Editing a minibinder against a cupin domain-containing protein

A protein surface that mixes oily and charged groups poses a chemical problem: a binder has to cover the first without stripping water from the second and leaving them unpaired. The site on this cupin domain-containing protein is such a surface, made mostly of loops in which prolines and other nonpolar residues lie among acidic and polar ones.

Target sequence: MQRESSDLPLARRVIVGLNDSSASTVIADDRNLPSTRLPNGIVLQELWQQRTIPAEPDDRPEPEWTLGPAAPMQGAVVRILTVPAAKGGEPARPDLHTDPSLHVITMLDGELDFVLQDGDVTLGFGDSIVLRGTMHDLRNLQPRPATFVYTSFPLVEGGLKDH

Starting sequence of the 66-residue helical binder: SDEERDDRKFDIFFKSLIRYFPGFTEEEEAEVKRIARKFFDENKGLPDQELYNAMFEVILEFYEER

Every structure here, like every reported gain, loss or neutral effect, is a computational estimate rather than a measurement. Each round makes one edit to the binder and compares the result with the working design, meaning the best so far.

Round 1 makes p.Leu60Ala in helix 3, which scores below the working design. Leucine only grazes the target's Pro39, and alanine has no lasting contact. So small a loss suggests that leucine may also support the binder's own fold.

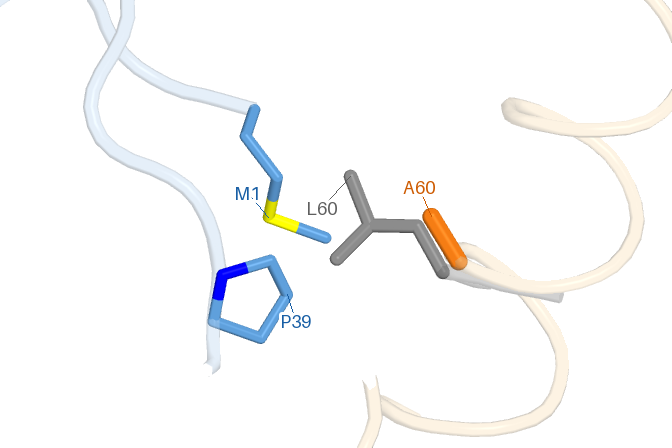
The p.Leu60Ala edit near target Met1 and Pro39, with the old side chain gray, the new one orange and target residues blue. Each close-up shows one of several predicted models, with close polar atoms joined by dashes; the text follows the consensus of the predictions, so the two can differ.

In round 2, p.Arg5Ser in helix 1 leaves predicted binding about the same. Arginine lies against the target's Glu157, while serine makes no regular contact, so that pairing seems to add little. The edit is not kept.

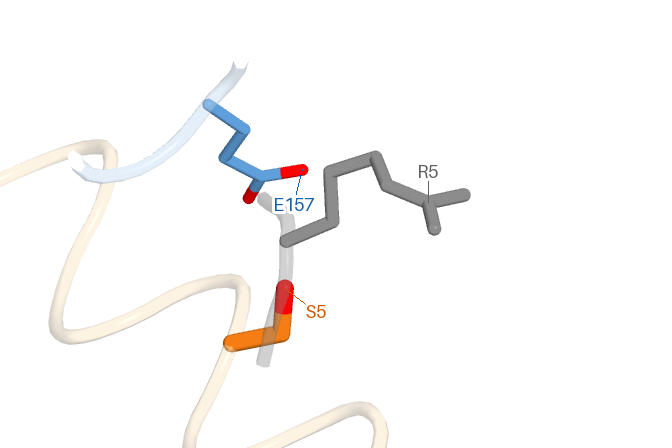
The p.Arg5Ser edit beside target Glu157.

Round 3 tries p.Leu60Gly, which underperforms in silico. Like alanine, glycine gives up the light touch on the target's Pro39. Alanine suits helices well and also falls short, so lost nonpolar bulk is a likelier shared cause than glycine's flexibility.

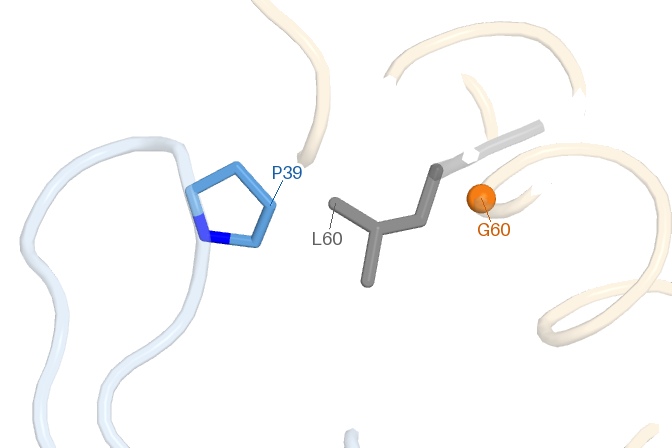
The p.Leu60Gly edit near target Pro39.

The round 4 edit, p.Tyr20Glu in helix 1, is predicted to bind worse. Tyrosine rests on the target's Leu38 and Pro69, and its backbone hydrogen-bonds to that of Asn40. The glutamate variant cannot be placed reliably, so its contacts are unknown, but a carboxylate is plausibly a poor substitute for a ring on this oily patch.

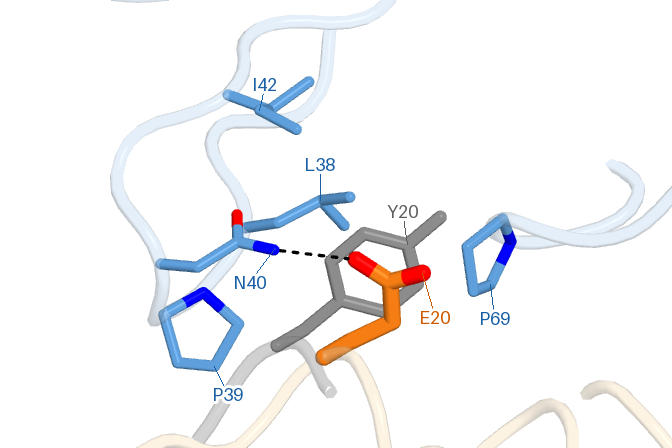
The p.Tyr20Glu edit among target Leu38, Pro39, Asn40, Ile42 and Pro69.

Round 5 brings p.Glu57Ala in helix 3, which scores above the starting sequence and becomes the working design. Neither residue stays in touch with the target, so contacts do not explain the gain. Alanine's preference for helices, or the removal of a negative charge, might contribute.

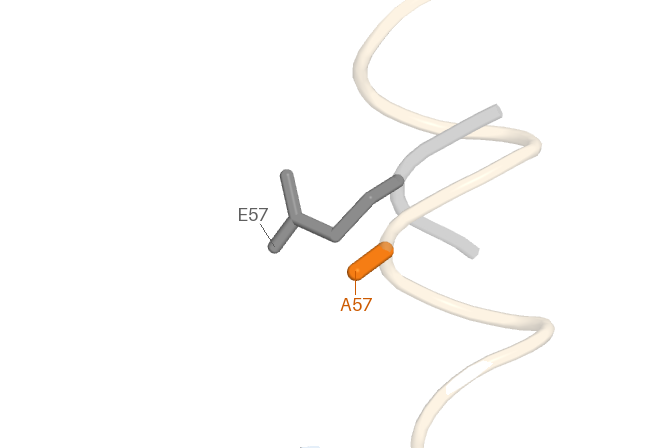
The p.Glu57Ala edit, with no target residue close enough to draw.

In round 6, p.Arg19Leu in helix 1 is predicted to diminish binding. Arginine both lies against the target's His97 and hydrogen-bonds to it, whereas leucine keeps only the packing. The binder's Asn53 also leaves the target's Thr66. Arginine's polar tip appears to matter here.

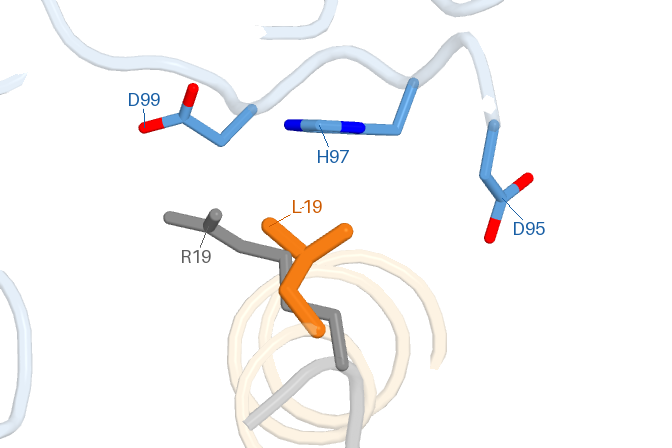
The p.Arg19Leu edit beside target Asp95, His97 and Asp99.

With p.Tyr20Gly, round 7 scores far below the working design. Tyrosine now covers the target's Leu38, Asn40, Ile42 and Pro69, while the glycine variant has no trustworthy pose. Glycine could in principle keep the backbone bond to Asn40, but it offers no side chain to cover the patch.

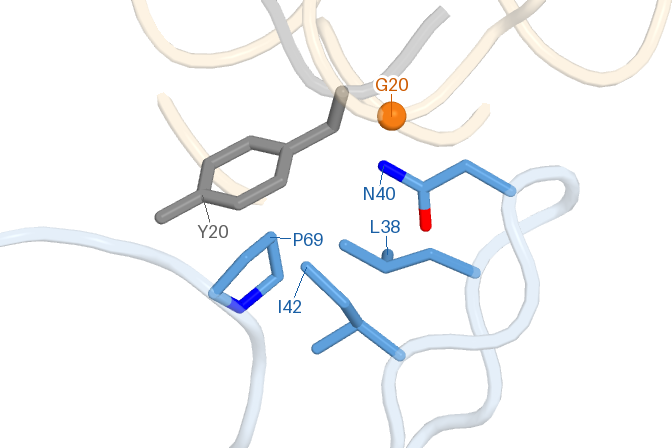
The p.Tyr20Gly edit among target Leu38, Asn40, Ile42 and Pro69.

Round 8 tests p.Tyr20Phe, which scores level with the working design and is not adopted. Phenylalanine retains the packing on the target's Leu38 and Pro69 and the backbone bond to Asn40, though not the packing on Asn40 and Ile42. Taken with glutamate and glycine, this suggests that the ring matters and the hydroxyl is dispensable.

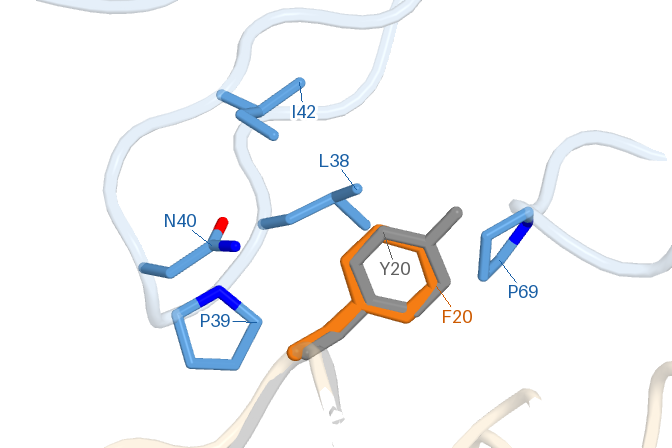
The p.Tyr20Phe edit among target Leu38, Pro39, Asn40, Ile42 and Pro69.

In round 9, p.Ile12Arg in helix 1 is predicted to boost binding and joins p.Glu57Ala in the working design. Isoleucine touches the target's Pro100. Arginine instead runs along Thr98, Met135 and Asp162, forming a salt bridge with Asp162 and a hydrogen bond to its backbone. A long stalk with a positive tip seems well suited to this mixed surface.

The pose shifts too, so the gain may be spread more widely. The binder's Phe13 moves from the target's Met73 to Pro100, and its Lys15 engages Asp95 and Leu96. Meanwhile, binder residues Asp48 and Gln49 lose their contacts with Met73 and the Ala71 backbone, respectively.

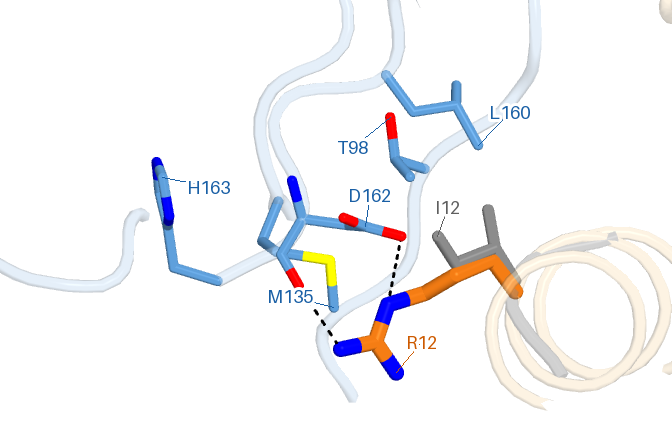
The p.Ile12Arg edit near target Thr98, Met135 and Asp162, with the old binder laid onto the new pose.

Round 10 introduces p.Arg19Phe, which is predicted to bind far worse. In the current pose, arginine forms salt bridges with the target's Asp95 and Asp137 and hydrogen-bonds to His97 and the Asp95 backbone. Phenylalanine merely leans on Ile42 and His97. The binder shifts and its Arg12 leaves Asp162, a loss that new contacts with Met73 and Glu157 apparently cannot offset. As with leucine, hydrocarbon seems unable to replace the polar bonds.

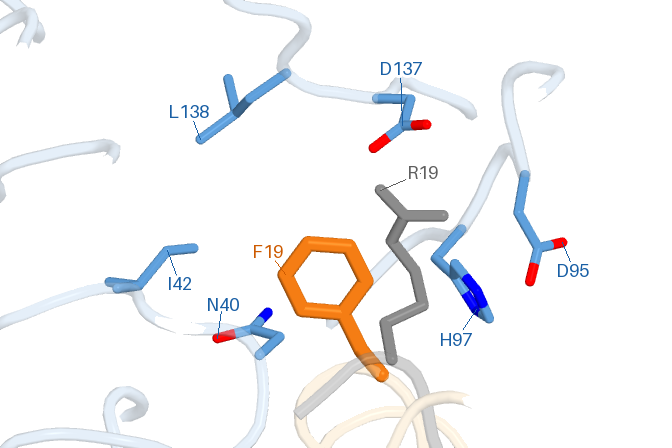
The p.Arg19Phe edit among target Ile42, Asp95, His97 and Asp137.

The round 11 edit, p.Asn53Trp in helix 3, underperforms in silico. Asparagine sits on the target's Ala70 and hydrogen-bonds to the Ala71 backbone. Tryptophan trades these contacts for Leu67 and Met73, while the binder's Phe56 lifts off Gly68 and Pro69. The large ring probably spoils a close fit along this loop.

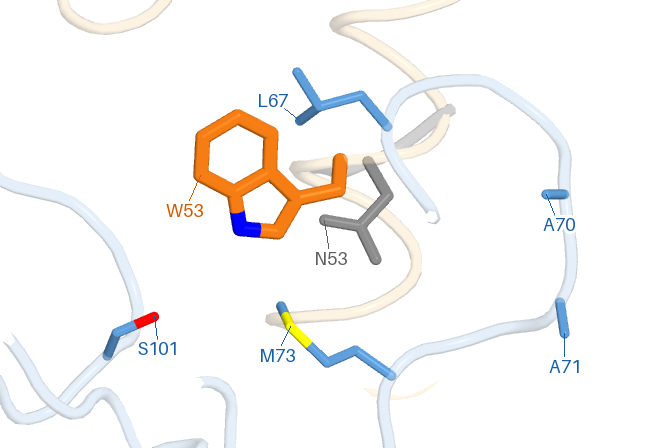
The p.Asn53Trp edit near target Leu67, Ala70, Ala71 and Met73.

In round 12, p.Arg8Gln in helix 1 makes little predicted difference and is set aside. Arginine has a salt bridge with the target's Asp162, and glutamine has no persistent contact. The bridge may be expendable because the binder's Arg12 already pairs with that aspartate.

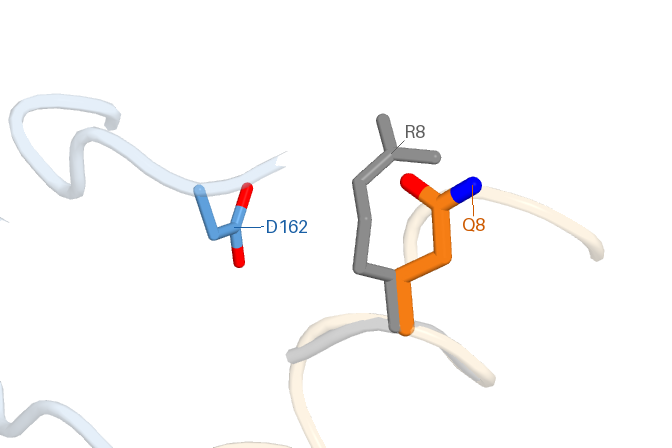
The p.Arg8Gln edit beside target Asp162.

Round 13 makes p.Arg5Thr, which scores below the working design. Neither residue holds onto the target in this pose, yet the binder's Arg12 loses its grip on Asp162. Serine was tolerated here in an earlier design, so the cause may be the changed context or threonine's branched side chain, which fits helices poorly.

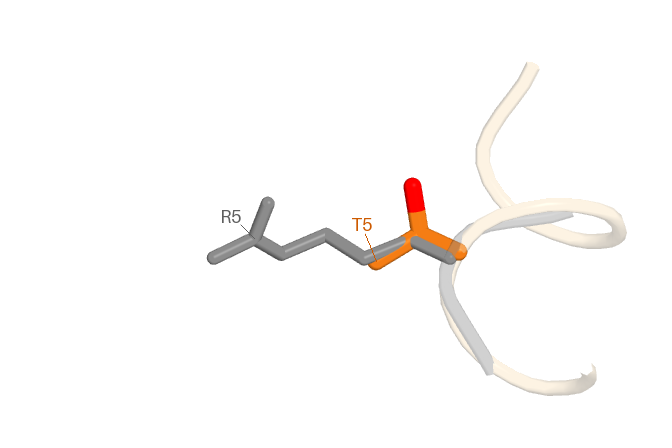
The p.Arg5Thr edit, with the old binder laid onto the new pose and no target residue close enough to draw.

In round 14, p.Phe56Trp in helix 3 is predicted to diminish binding. Phenylalanine contacts the target's Met1, Leu67, Gly68 and Pro69. Tryptophan keeps Pro69 but otherwise turns to Leu38 and Pro39. The pose changes, giving the binder's Gln49 hydrogen bonds to the target backbone but parting its Arg12 from Asp162. The bigger ring seems to fit only at a cost elsewhere.

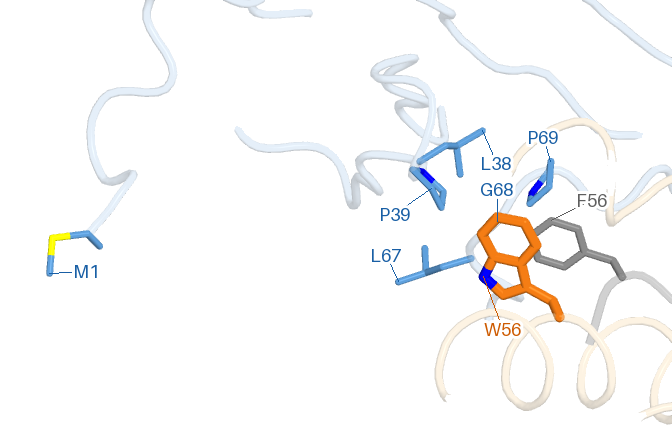
The p.Phe56Trp edit near target Leu38, Pro39, Leu67, Gly68 and Pro69.

Round 15 tries p.Lys15Met in helix 1, which scores far below the working design. Lysine forms a salt bridge with the target's Asp95 and a hydrogen bond to the Leu96 backbone. Methionine is similar in length but makes neither, and the binder slides toward Met73 as its Arg12 releases Asp162. A polar end here probably helps hold helix 1 in place.

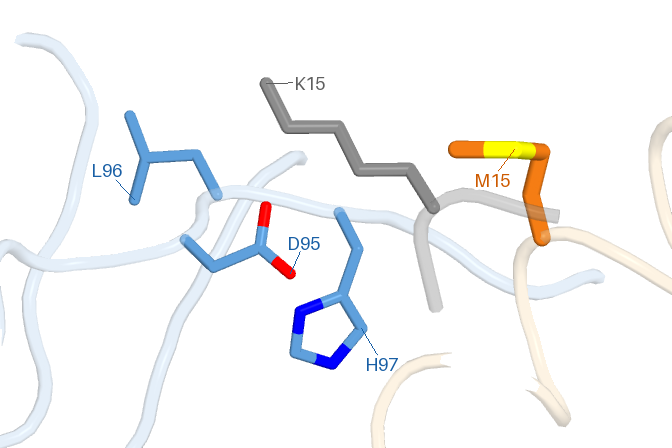
The p.Lys15Met edit beside target Asp95, Leu96 and His97.

The round 16 edit, p.Asn53Asp, is predicted to bind worse. Aspartate loses the hydrogen bond to the target's Ala71 backbone and only brushes Thr66 and Ala70. Again the pose shifts and the binder's Arg12 leaves Asp162. Aspartate matches asparagine in size but cannot donate a side-chain hydrogen bond, so with tryptophan it suggests a need for both compactness and a donor.

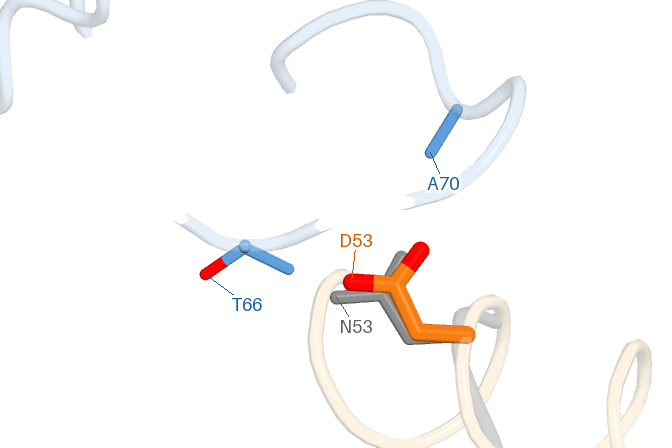
The p.Asn53Asp edit near target Thr66 and Ala70, with the old binder laid onto the new pose.

In round 17, p.Lys15Gln outperforms the working design in silico and is kept. Glutamine replaces lysine's bonds to the target's Asp95 and Leu96 with a neutral hydrogen bond to Asp95. The binder's Gln49 gains packing on Pro72 and Met73 and a bond to the Pro100 backbone. In exchange, binder residues Arg12, Ser16 and Arg19 lose, respectively, the Asp162 salt bridge and hydrogen bonds to Thr98 and His97. Set beside methionine, the result suggests that position 15 needs hydrogen bonding more than charge, though the gain may arise partly at Gln49.

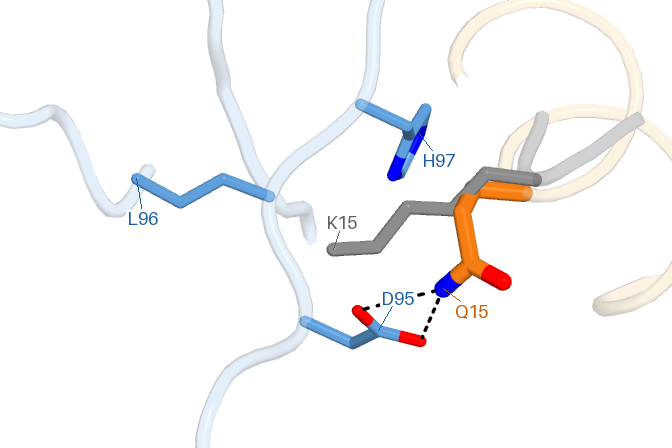
The p.Lys15Gln edit beside target Asp95, Leu96 and His97.

The best design overall carries p.Ile12Arg, p.Lys15Gln and p.Glu57Ala. It is predicted to bind far better than the starting sequence, and its interface is modelled with confidence.

Final sequence: SDEERDDRKFDRFFQSLIRYFPGFTEEEEAEVKRIARKFFDENKGLPDQELYNAMFAVILEFYEER

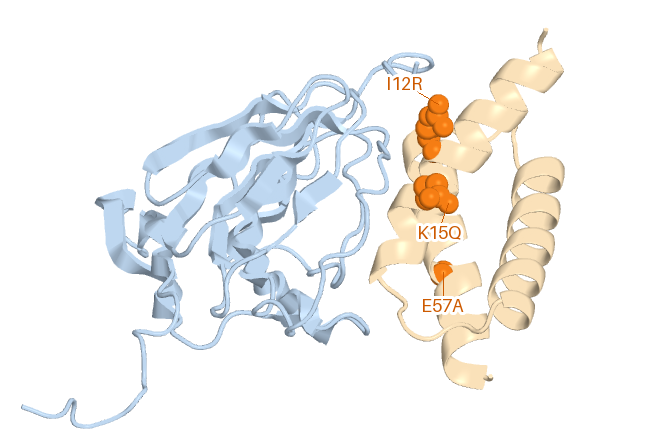
The final complex, with the target pale blue, the binder pale orange and the side chains that differ from the start as orange spheres.

For this target, the predictions favor a helix 1 that offers polar groups to the acidic residues and a ring to the nonpolar patch. That means arginine at binder position 12 for the target's Thr98, Met135 and Asp162, glutamine at 15 for Asp95, arginine at 19 for His97 and Asp137, and tyrosine or phenylalanine at 20 for Leu38 and Pro69. In helix 3 they favor asparagine at 53 against the target's Ala70 and Ala71, phenylalanine at 56 on Pro69, alanine at 57 and leucine at 60. The binder's Gln49 is also extensively engaged, although no edit tests it.

The predictions disfavor nonpolar replacements at binder positions 15 and 19, loss of the ring at 20, tryptophan at 53 or 56, aspartate at 53, threonine at 5 and trimming the side chain at 60. Several of these also pull the binder's Arg12 off the target's Asp162, so each edit is best judged across the whole interface.